User: The target is a methyltransferase from Methylococcaceae: MLHTDILVLLYHFAKHSKGAVLEIGSYLGGATVAMGYGIIDSAQSTPFVTIEPGGSYPHHPWLPTYDILTDLKSNLKKWQIDAYVSLESGNSRDEAVVNSVKQKFENKGIGLLCIDADGEINEDFTIYSHLLNPGAYLVVDDYFCGELKAVPTRNAIDALVDNKKIECLGIYGWGTWVGRVLSN

The starting minibinder is: SDEKELRKLYVGIKKLGLDIAKFGDKEILEVMRSSTKNMIRRNSDNKKLVDKFVSLVDDKFDELLK

Folding the sequences together gives this model.
């Protein structure tokens, strides 16, 4: 569950995005809905893809579910943003998913990339980095948290910053990293 | 050191604040003000450093809201 401040930032980043919007890890669609409203309010035909492999998480402390994809689809329809986002059910690193994302984005690069960090952000960034427009916003959840997946996420982000691929614009909410893709 | 890390966070906060000001929605600047002050408080137990950077954040967001 993302902090309300992050949902507000994502709304505005999506509304003002200079390119397509990609979310890796939708879960139950909290961020997806916020970005969807941003796109609606932009009055532009911004491509928006959200990628979710599915599964269950019945022990989630706030958002338990026995079927992630079913609940996600229900929430997108309930909040009336299902016509503004393409749901890709699968793994972000699978070639078929990557190709589907590229096709749905047509000629557009990415202006906003939102990643729910599962500890493999380096692989996601490597795969999608050449689609990123210079100045694209990058939002990575769970940068500061007590979970084991947060340590690989912090290491991956810090290495990308050290290599001048991205720059940090701050950490907000409960530990969400916000940054920007650098040209070059 | 705590001061070096807080300075890095403050630089990022300023850069994002400038972008958000260009969006033209002043209410989001107030949301960011609160969020960034809380982040600074979580990143150091040194009260003098925290107070310094909280003050710098307030000064910057006051400027952005003019």
């Amino acid at each position: 569950m993302l902090h309300t401040d992050i949902l507000v930032l994502l709304y505005h980043f999506a509304k003002h995005s200079k390119g397509a919007v990609l979310e890796i890890g939708s879960y139950l669609g909290g961020a997806t809905v916020a970005m969807g409203y941003g796109i609606i309010d932009s009055a532009q035909s911004t491509p928006f893809v959200t990628i979710e492999p599915g599964g269950s998480y019945p022990h989630h402390p706030w958002l338990p579910t026995y079927d992630i994809l079913t609940d996600l689809k229900s929430n997108l329809k309930k909040w009336q943003i299902d016509a503004y986002v393409s749901l890709e059910s699968g793994n972000s690193r699978d070639e078929a998913v990557v190709n589907s994302v590229k096709q749905k984005f047509e000629n557009k690069g990415i202006g906003l990339l939102c990643i729910d960090a599962d500890g493999e952000i380096n692989e996601d960034f490597t795969i999608y980095s050449h689609l990123l427009n210079p100045g694209a916003y990058l939002v990575v959840d769970d940068y500061f948290c007590g979970e084991l997946k947060a340590v690989p996420t912090r290491n991956a982000i810090d290495a990308l910053v050290d290599n001048k691929k991205i720059e940090c614009l701050g950490i907000y909410g409960w530990g969400t990293w916000v940054g920007r893709v650098l040209s070059n | 050191s705590d001061e070096k890390e807080l300075r890095k966070l403050y630089v990022g906060i300023k850069k994002l604040g400038l972008d958000i000001a260009k969006f033209g929605d002043k209410e989001i600047l107030e949301v960011m003000r609160s969020s960034t002050k809380n982040m600074i408080r979580r990143n150091s137990d040194n009260k003098k450093l925290v107070d310094k950077f909280v003050s710098l954040v307030d000064d910057k967001f006051d400027e952005l809201l003019k």

Advisor: All structures here, and all verdicts on whether a replacement strengthens, weakens or maintains binding, are computed rather than measured.

User: What does D19E do to the binder?

Advisor: Binder Asp19 hydrogen-bonds to and rests against target Tyr137, and forms a salt bridge with target Arg180. The predicted effect is negative, so the starting sequence remains the working design. No reliable pose emerges. Glutamate keeps the charge, so its extra length may misalign these polar contacts.

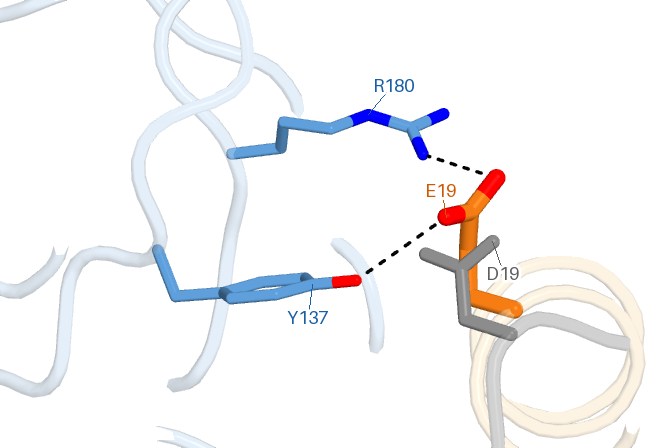
D19E beside target Tyr137 and Arg180, with the old side chain gray, the new one orange and target residues blue. Here and below, any dashes link polar atoms that lie close in one sampled model; the text goes by what most predictions agree on, which may be fewer bonds.

User: What about I20V+I28V?

Advisor: Binder Ile20 grazes target Leu9 and Phe13, while binder Ile28 lies against target Val8, Leu9 and His12. The pair is predicted to improve binding and becomes the working design. Val20 has no steady contact, Val28 keeps only His12, and binder Met39 gains target Trp174. Smaller side chains may let the helices settle better, though neither replacement is isolated.

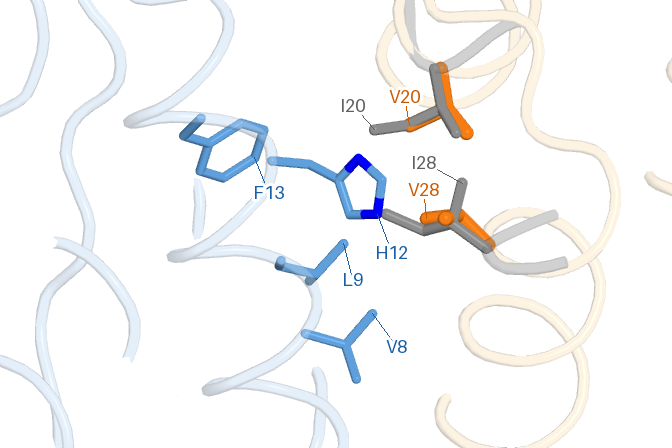
I20V+I28V with target Val8, Leu9, His12 and Phe13.

User: And L16K?

Advisor: Leu16, on the binder's first helix, nestles against target Phe13, Leu169 and Tyr172. Lysine is predicted to destabilize the complex and is dropped. It finds no steady partner, and binder Lys15 loses its salt bridge to target Glu167. This hydrophobic patch probably disfavors a charge.

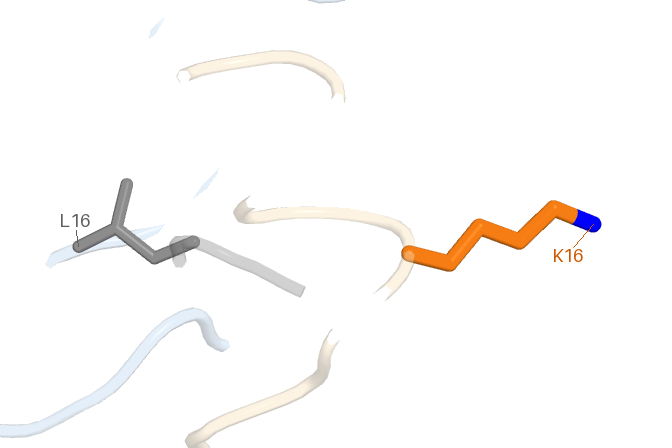
L16K, with the old binder overlaid on the new pose and no target residue near enough to draw.

User: How does D19L+M32Q fare?

Advisor: Binder Asp19 bonds to target Tyr137 and Arg180, and binder Met32 touches target Tyr172. This is a far poorer predicted binder than the working design, with no dependable pose. Losing the salt bridge, making position 32 polar, or both could be responsible.

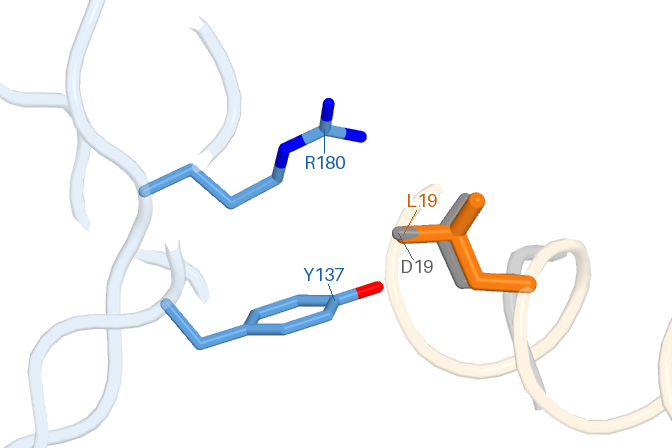
D19L with target Tyr137 and Arg180.

User: What happens with E5S+I13R?

Advisor: Binder Glu5 pairs with target Arg154, and binder Ile13 touches target Tyr172. The predicted effect is strongly negative. Ser5 loses the salt bridge. Arg13 keeps Tyr172 and hydrogen-bonds to the backbone of target Ile171, but binder Leu9, Met32 and Ser35 lose packing there. Arginine may crowd its neighbors, though the lost charge pair could also matter.

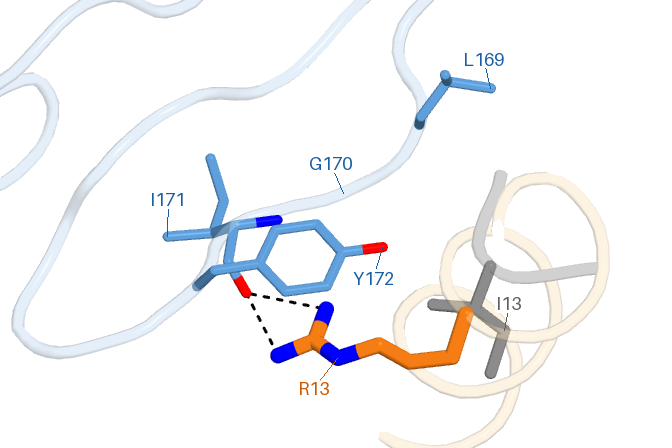
I13R with target Leu169, Gly170, Ile171 and Tyr172.

User: The next step is E5N+V28F. What follows?

Advisor: Binder Glu5 bridges to target Arg154, and binder Val28 meets target His12. These replacements are predicted to impair binding severely. Asn5 has no steady partner. Phe28 adds target Val8 and Leu9, but binder Ser35 and Met39 lose some packing. The ring may displace the second helix, but its share of the harm is unclear.

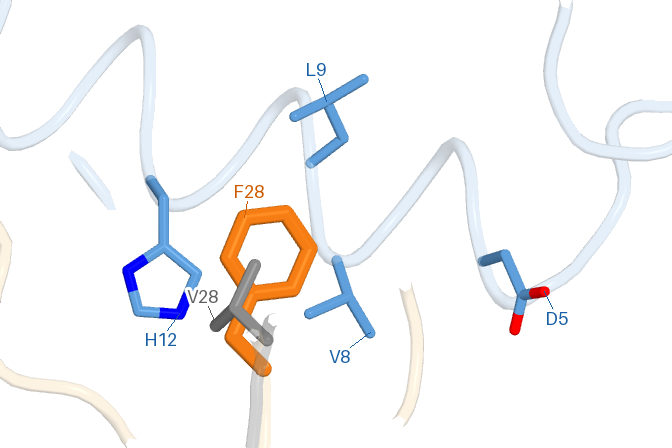
V28F with target Asp5, Val8, Leu9 and His12.

User: How about L16N+V31W?

Advisor: Binder Leu16 sits against target Phe13, Leu169 and Tyr172, and binder Val31 against target Asp5. The pair is predicted to destabilize the complex greatly, and the binder cannot be placed reliably. Either asparagine's polarity or tryptophan's bulk might explain this.

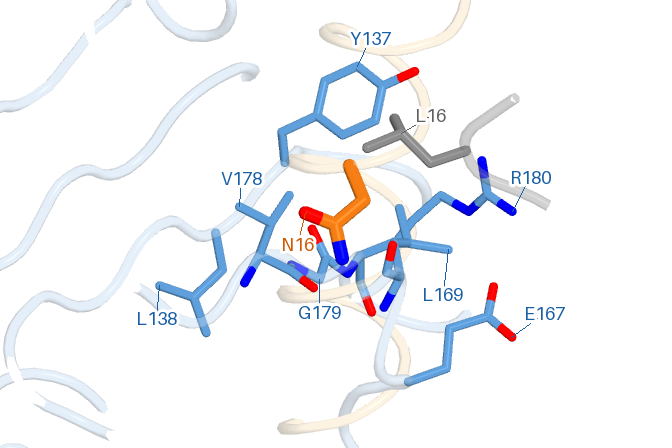
L16N overlaid on the earlier design's pose, with target residues including Tyr137, Leu169 and Val178.

User: And L16N alone?

Advisor: The same leucine contacts are at stake, and the predicted effect is again strongly negative, with no trustworthy pose. L16N therefore suffices for a large loss, probably because a small amide covers the hydrophobic patch poorly. The effect of V31W stays unknown.

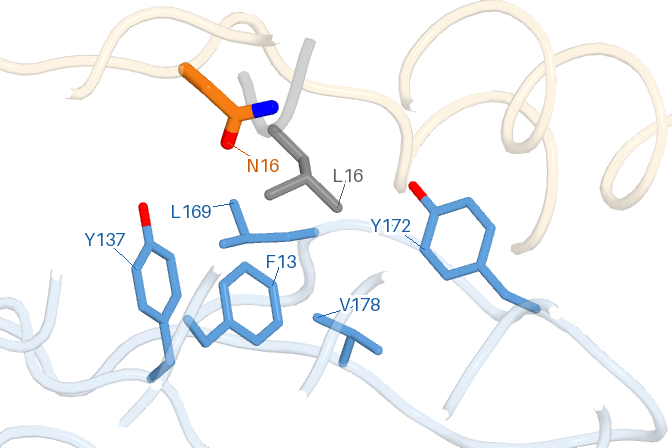
L16N overlaid on the earlier design's pose, with target Phe13, Tyr137, Leu169, Tyr172 and Val178.

User: What does L9F+G12M do?

Advisor: Binder Leu9 touches target Phe144 and Ile171, while binder Gly12 skims the target strand from Cys168 to Gly170. The variant is a much poorer predicted binder, and its placement is uncertain. Both side chains grow, so there may be too little room where helix meets strand.

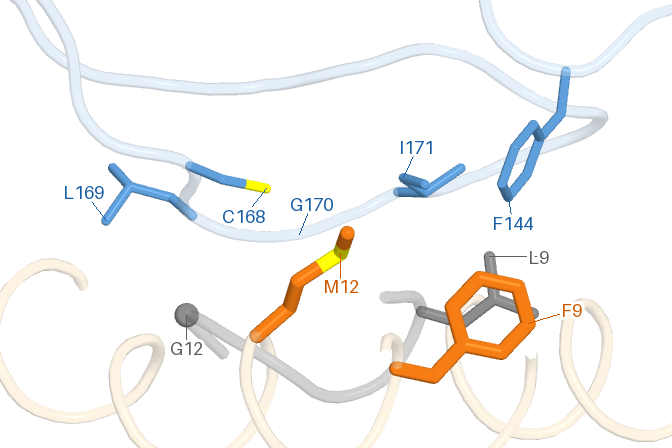
L9F+G12M with target Phe144 and Cys168 through Ile171.

User: What comes of V28A+M39Q?

Advisor: Binder Val28 contacts target His12, and binder Met39 spreads over target Phe144 and Ile171 through Gly175. This step is predicted to impair binding sharply. Ala28 keeps His12, whereas Gln39 has only packing with Ile171 and a hydrogen bond to the Gly173 backbone. Lost methionine coverage is a plausible cause, though alanine may contribute.

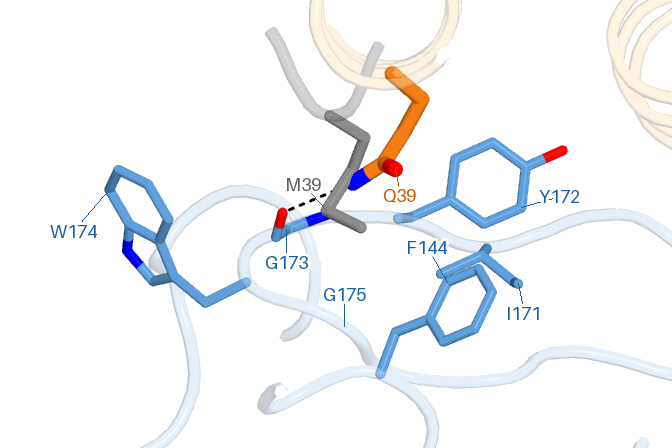
M39Q with target Phe144 and Ile171 through Gly175.

User: And L9V+S35M?

Advisor: Binder Leu9 leans on target Phe144 and Ile171. Binder Ser35 touches target Tyr172 and hydrogen-bonds to target Asp5 and the Gly173 backbone. The predicted effect is heavily negative, with no convincing pose. Methionine cannot reproduce serine's hydrogen bonds and valine has less reach than leucine, so either could be at fault.

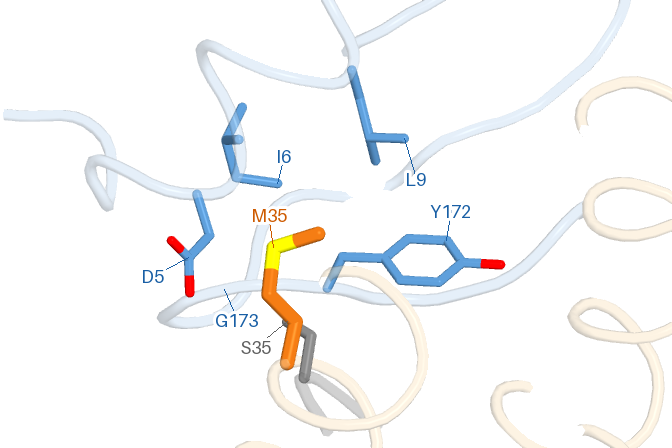
S35M with target Asp5, Ile6, Leu9, Tyr172 and Gly173.

User: How does V28Y compare with the working design?

Advisor: That is still the I20V+I28V design, whose Val28 touches target His12. Tyrosine makes a poorer predicted binder. It reaches target Asp5, Val8 and Leu9 and hydrogen-bonds to the Asp5 backbone, but leaves His12, while binder Ser35 loses its own bond to Asp5. A large ring here seems to come at the serine's expense.

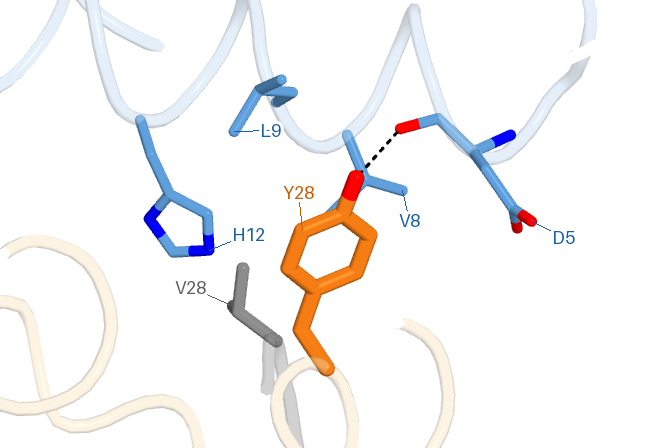
V28Y with target Asp5, Val8, Leu9 and His12.

User: What about L16Q+M39T?

Advisor: Binder Leu16 covers target Phe13, Leu169 and Tyr172, and binder Met39 covers target Phe144 and Ile171 through Gly175. Together the replacements are predicted to destabilize the complex severely. No reliable pose results, plausibly because both helices trade a hydrophobic anchor for a polar group.

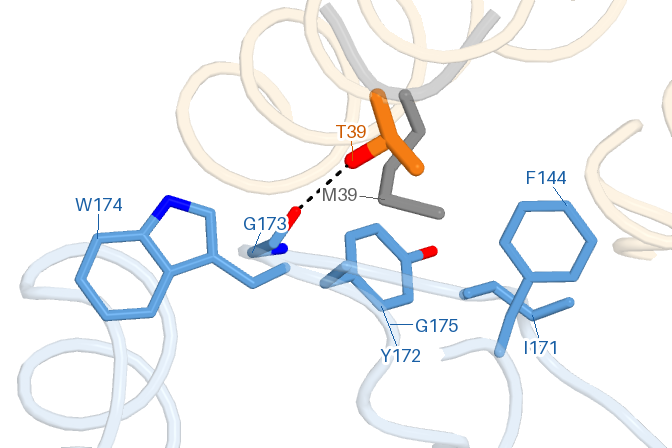
M39T with target Phe144 and Ile171 through Gly175.

User: What happens with E5I+K8M?

Advisor: Binder Glu5 pairs with target Arg154. Binder Lys8 pairs with target Asp158, though it lies near the like-charged Arg154. This step is predicted to impair binding and is not kept. Ile5 makes no steady contact, and Met8 rests on target Cys168 and Ile171. That packing apparently fails to repay the lost salt bridges.

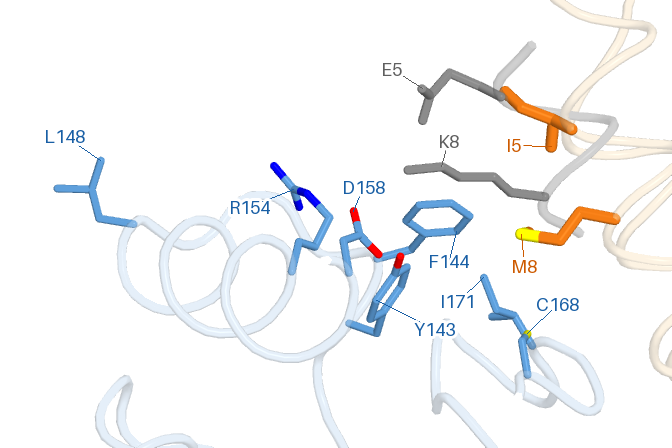
E5I+K8M with target residues including Arg154, Asp158, Cys168 and Ile171.

User: How does F23Y+M32I fare?

Advisor: Binder Phe23 lies against target His12, Phe13 and His16, and binder Met32 against target Tyr172. The result is a better predicted binder and the new working design. Tyr23 keeps the histidines but loses Phe13, while Ile32 keeps Tyr172 and adds target Leu9. Tyrosine may suit the polar histidine edge, or isoleucine may fit more snugly; their effects cannot be separated.

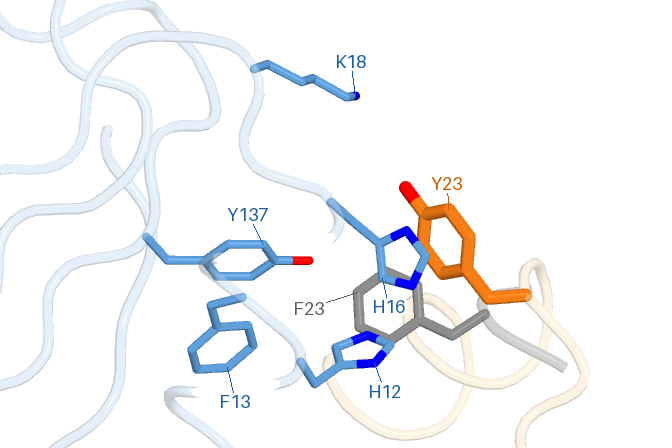
F23Y with target His12, Phe13, His16, Lys18 and Tyr137.

User: What does I13A do?

Advisor: Binder Ile13 now only brushes target Leu169, Gly170 and Tyr172. Alanine is predicted to stabilize the complex and joins the working design. It brushes the same residues. Binder Lys8 gains a salt bridge to target Asp158 and contact with target Cys168, while binder Thr36 loses Tyr172. The local contacts do not explain the gain, though less bulk may let the first helix seat better.

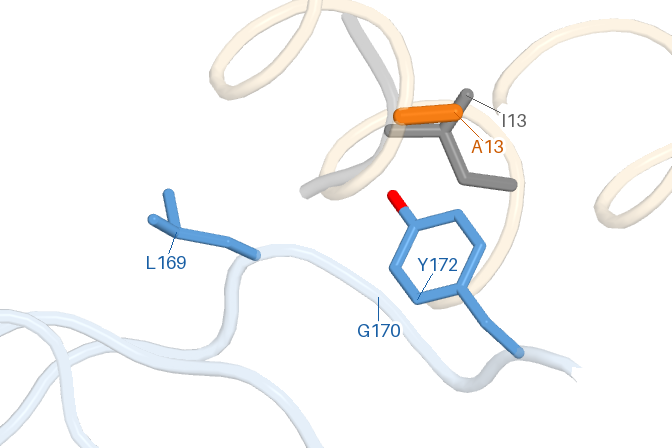
I13A with target Leu169, Gly170 and Tyr172.

User: Which design is best overall?

Advisor: The one carrying I13A+I20V+F23Y+I28V+M32I is a far better predicted binder than the start, with a confidently modelled interface: SDEKELRKLYVGAKKLGLDVAKYGDKEVLEVIRSSTKNMIRRNSDNKKLVDKFVSLVDDKFDELLK

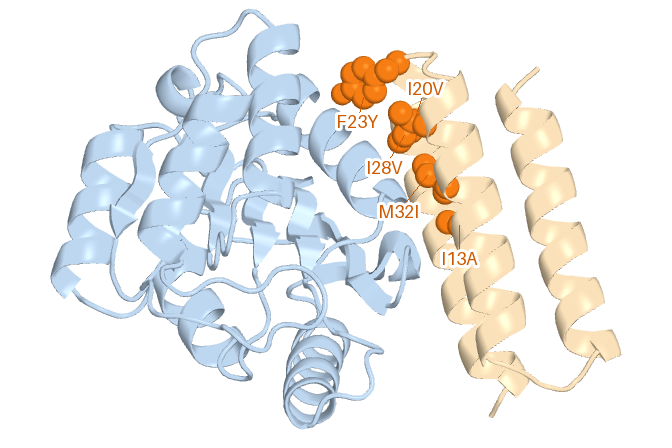
The whole final complex, with the target pale blue, the binder pale orange and side chains that differ from the start as orange spheres.

User: What does this target want from a binder?

Advisor: The predictions favor a hydrophobic center: binder Leu16 against target Phe13, Leu169 and Tyr172, binder Ile32 against target Leu9 and Tyr172, and binder Leu9 and Met39 around target Ile171.

Around it, they favor well-matched polar groups. Binder Asp19 meets target Tyr137 and Arg180, and binder Ser35 meets target Asp5 and the Gly173 backbone. Binder Lys8 and Lys15 pair with target Asp158 and Glu167, while binder Tyr23 lies along target His12 and His16. Modest size suits the other changed binder positions: alanine at 13, and valines at 20 and 28, which are judged only together.

Single replacements argue against lysine or asparagine at 16, glutamate at 19 and tyrosine at 28. Paired replacements suggest, less firmly, avoiding polar residues at 39, bulk at 12 or 35, and removal of the charges at 5 and 8.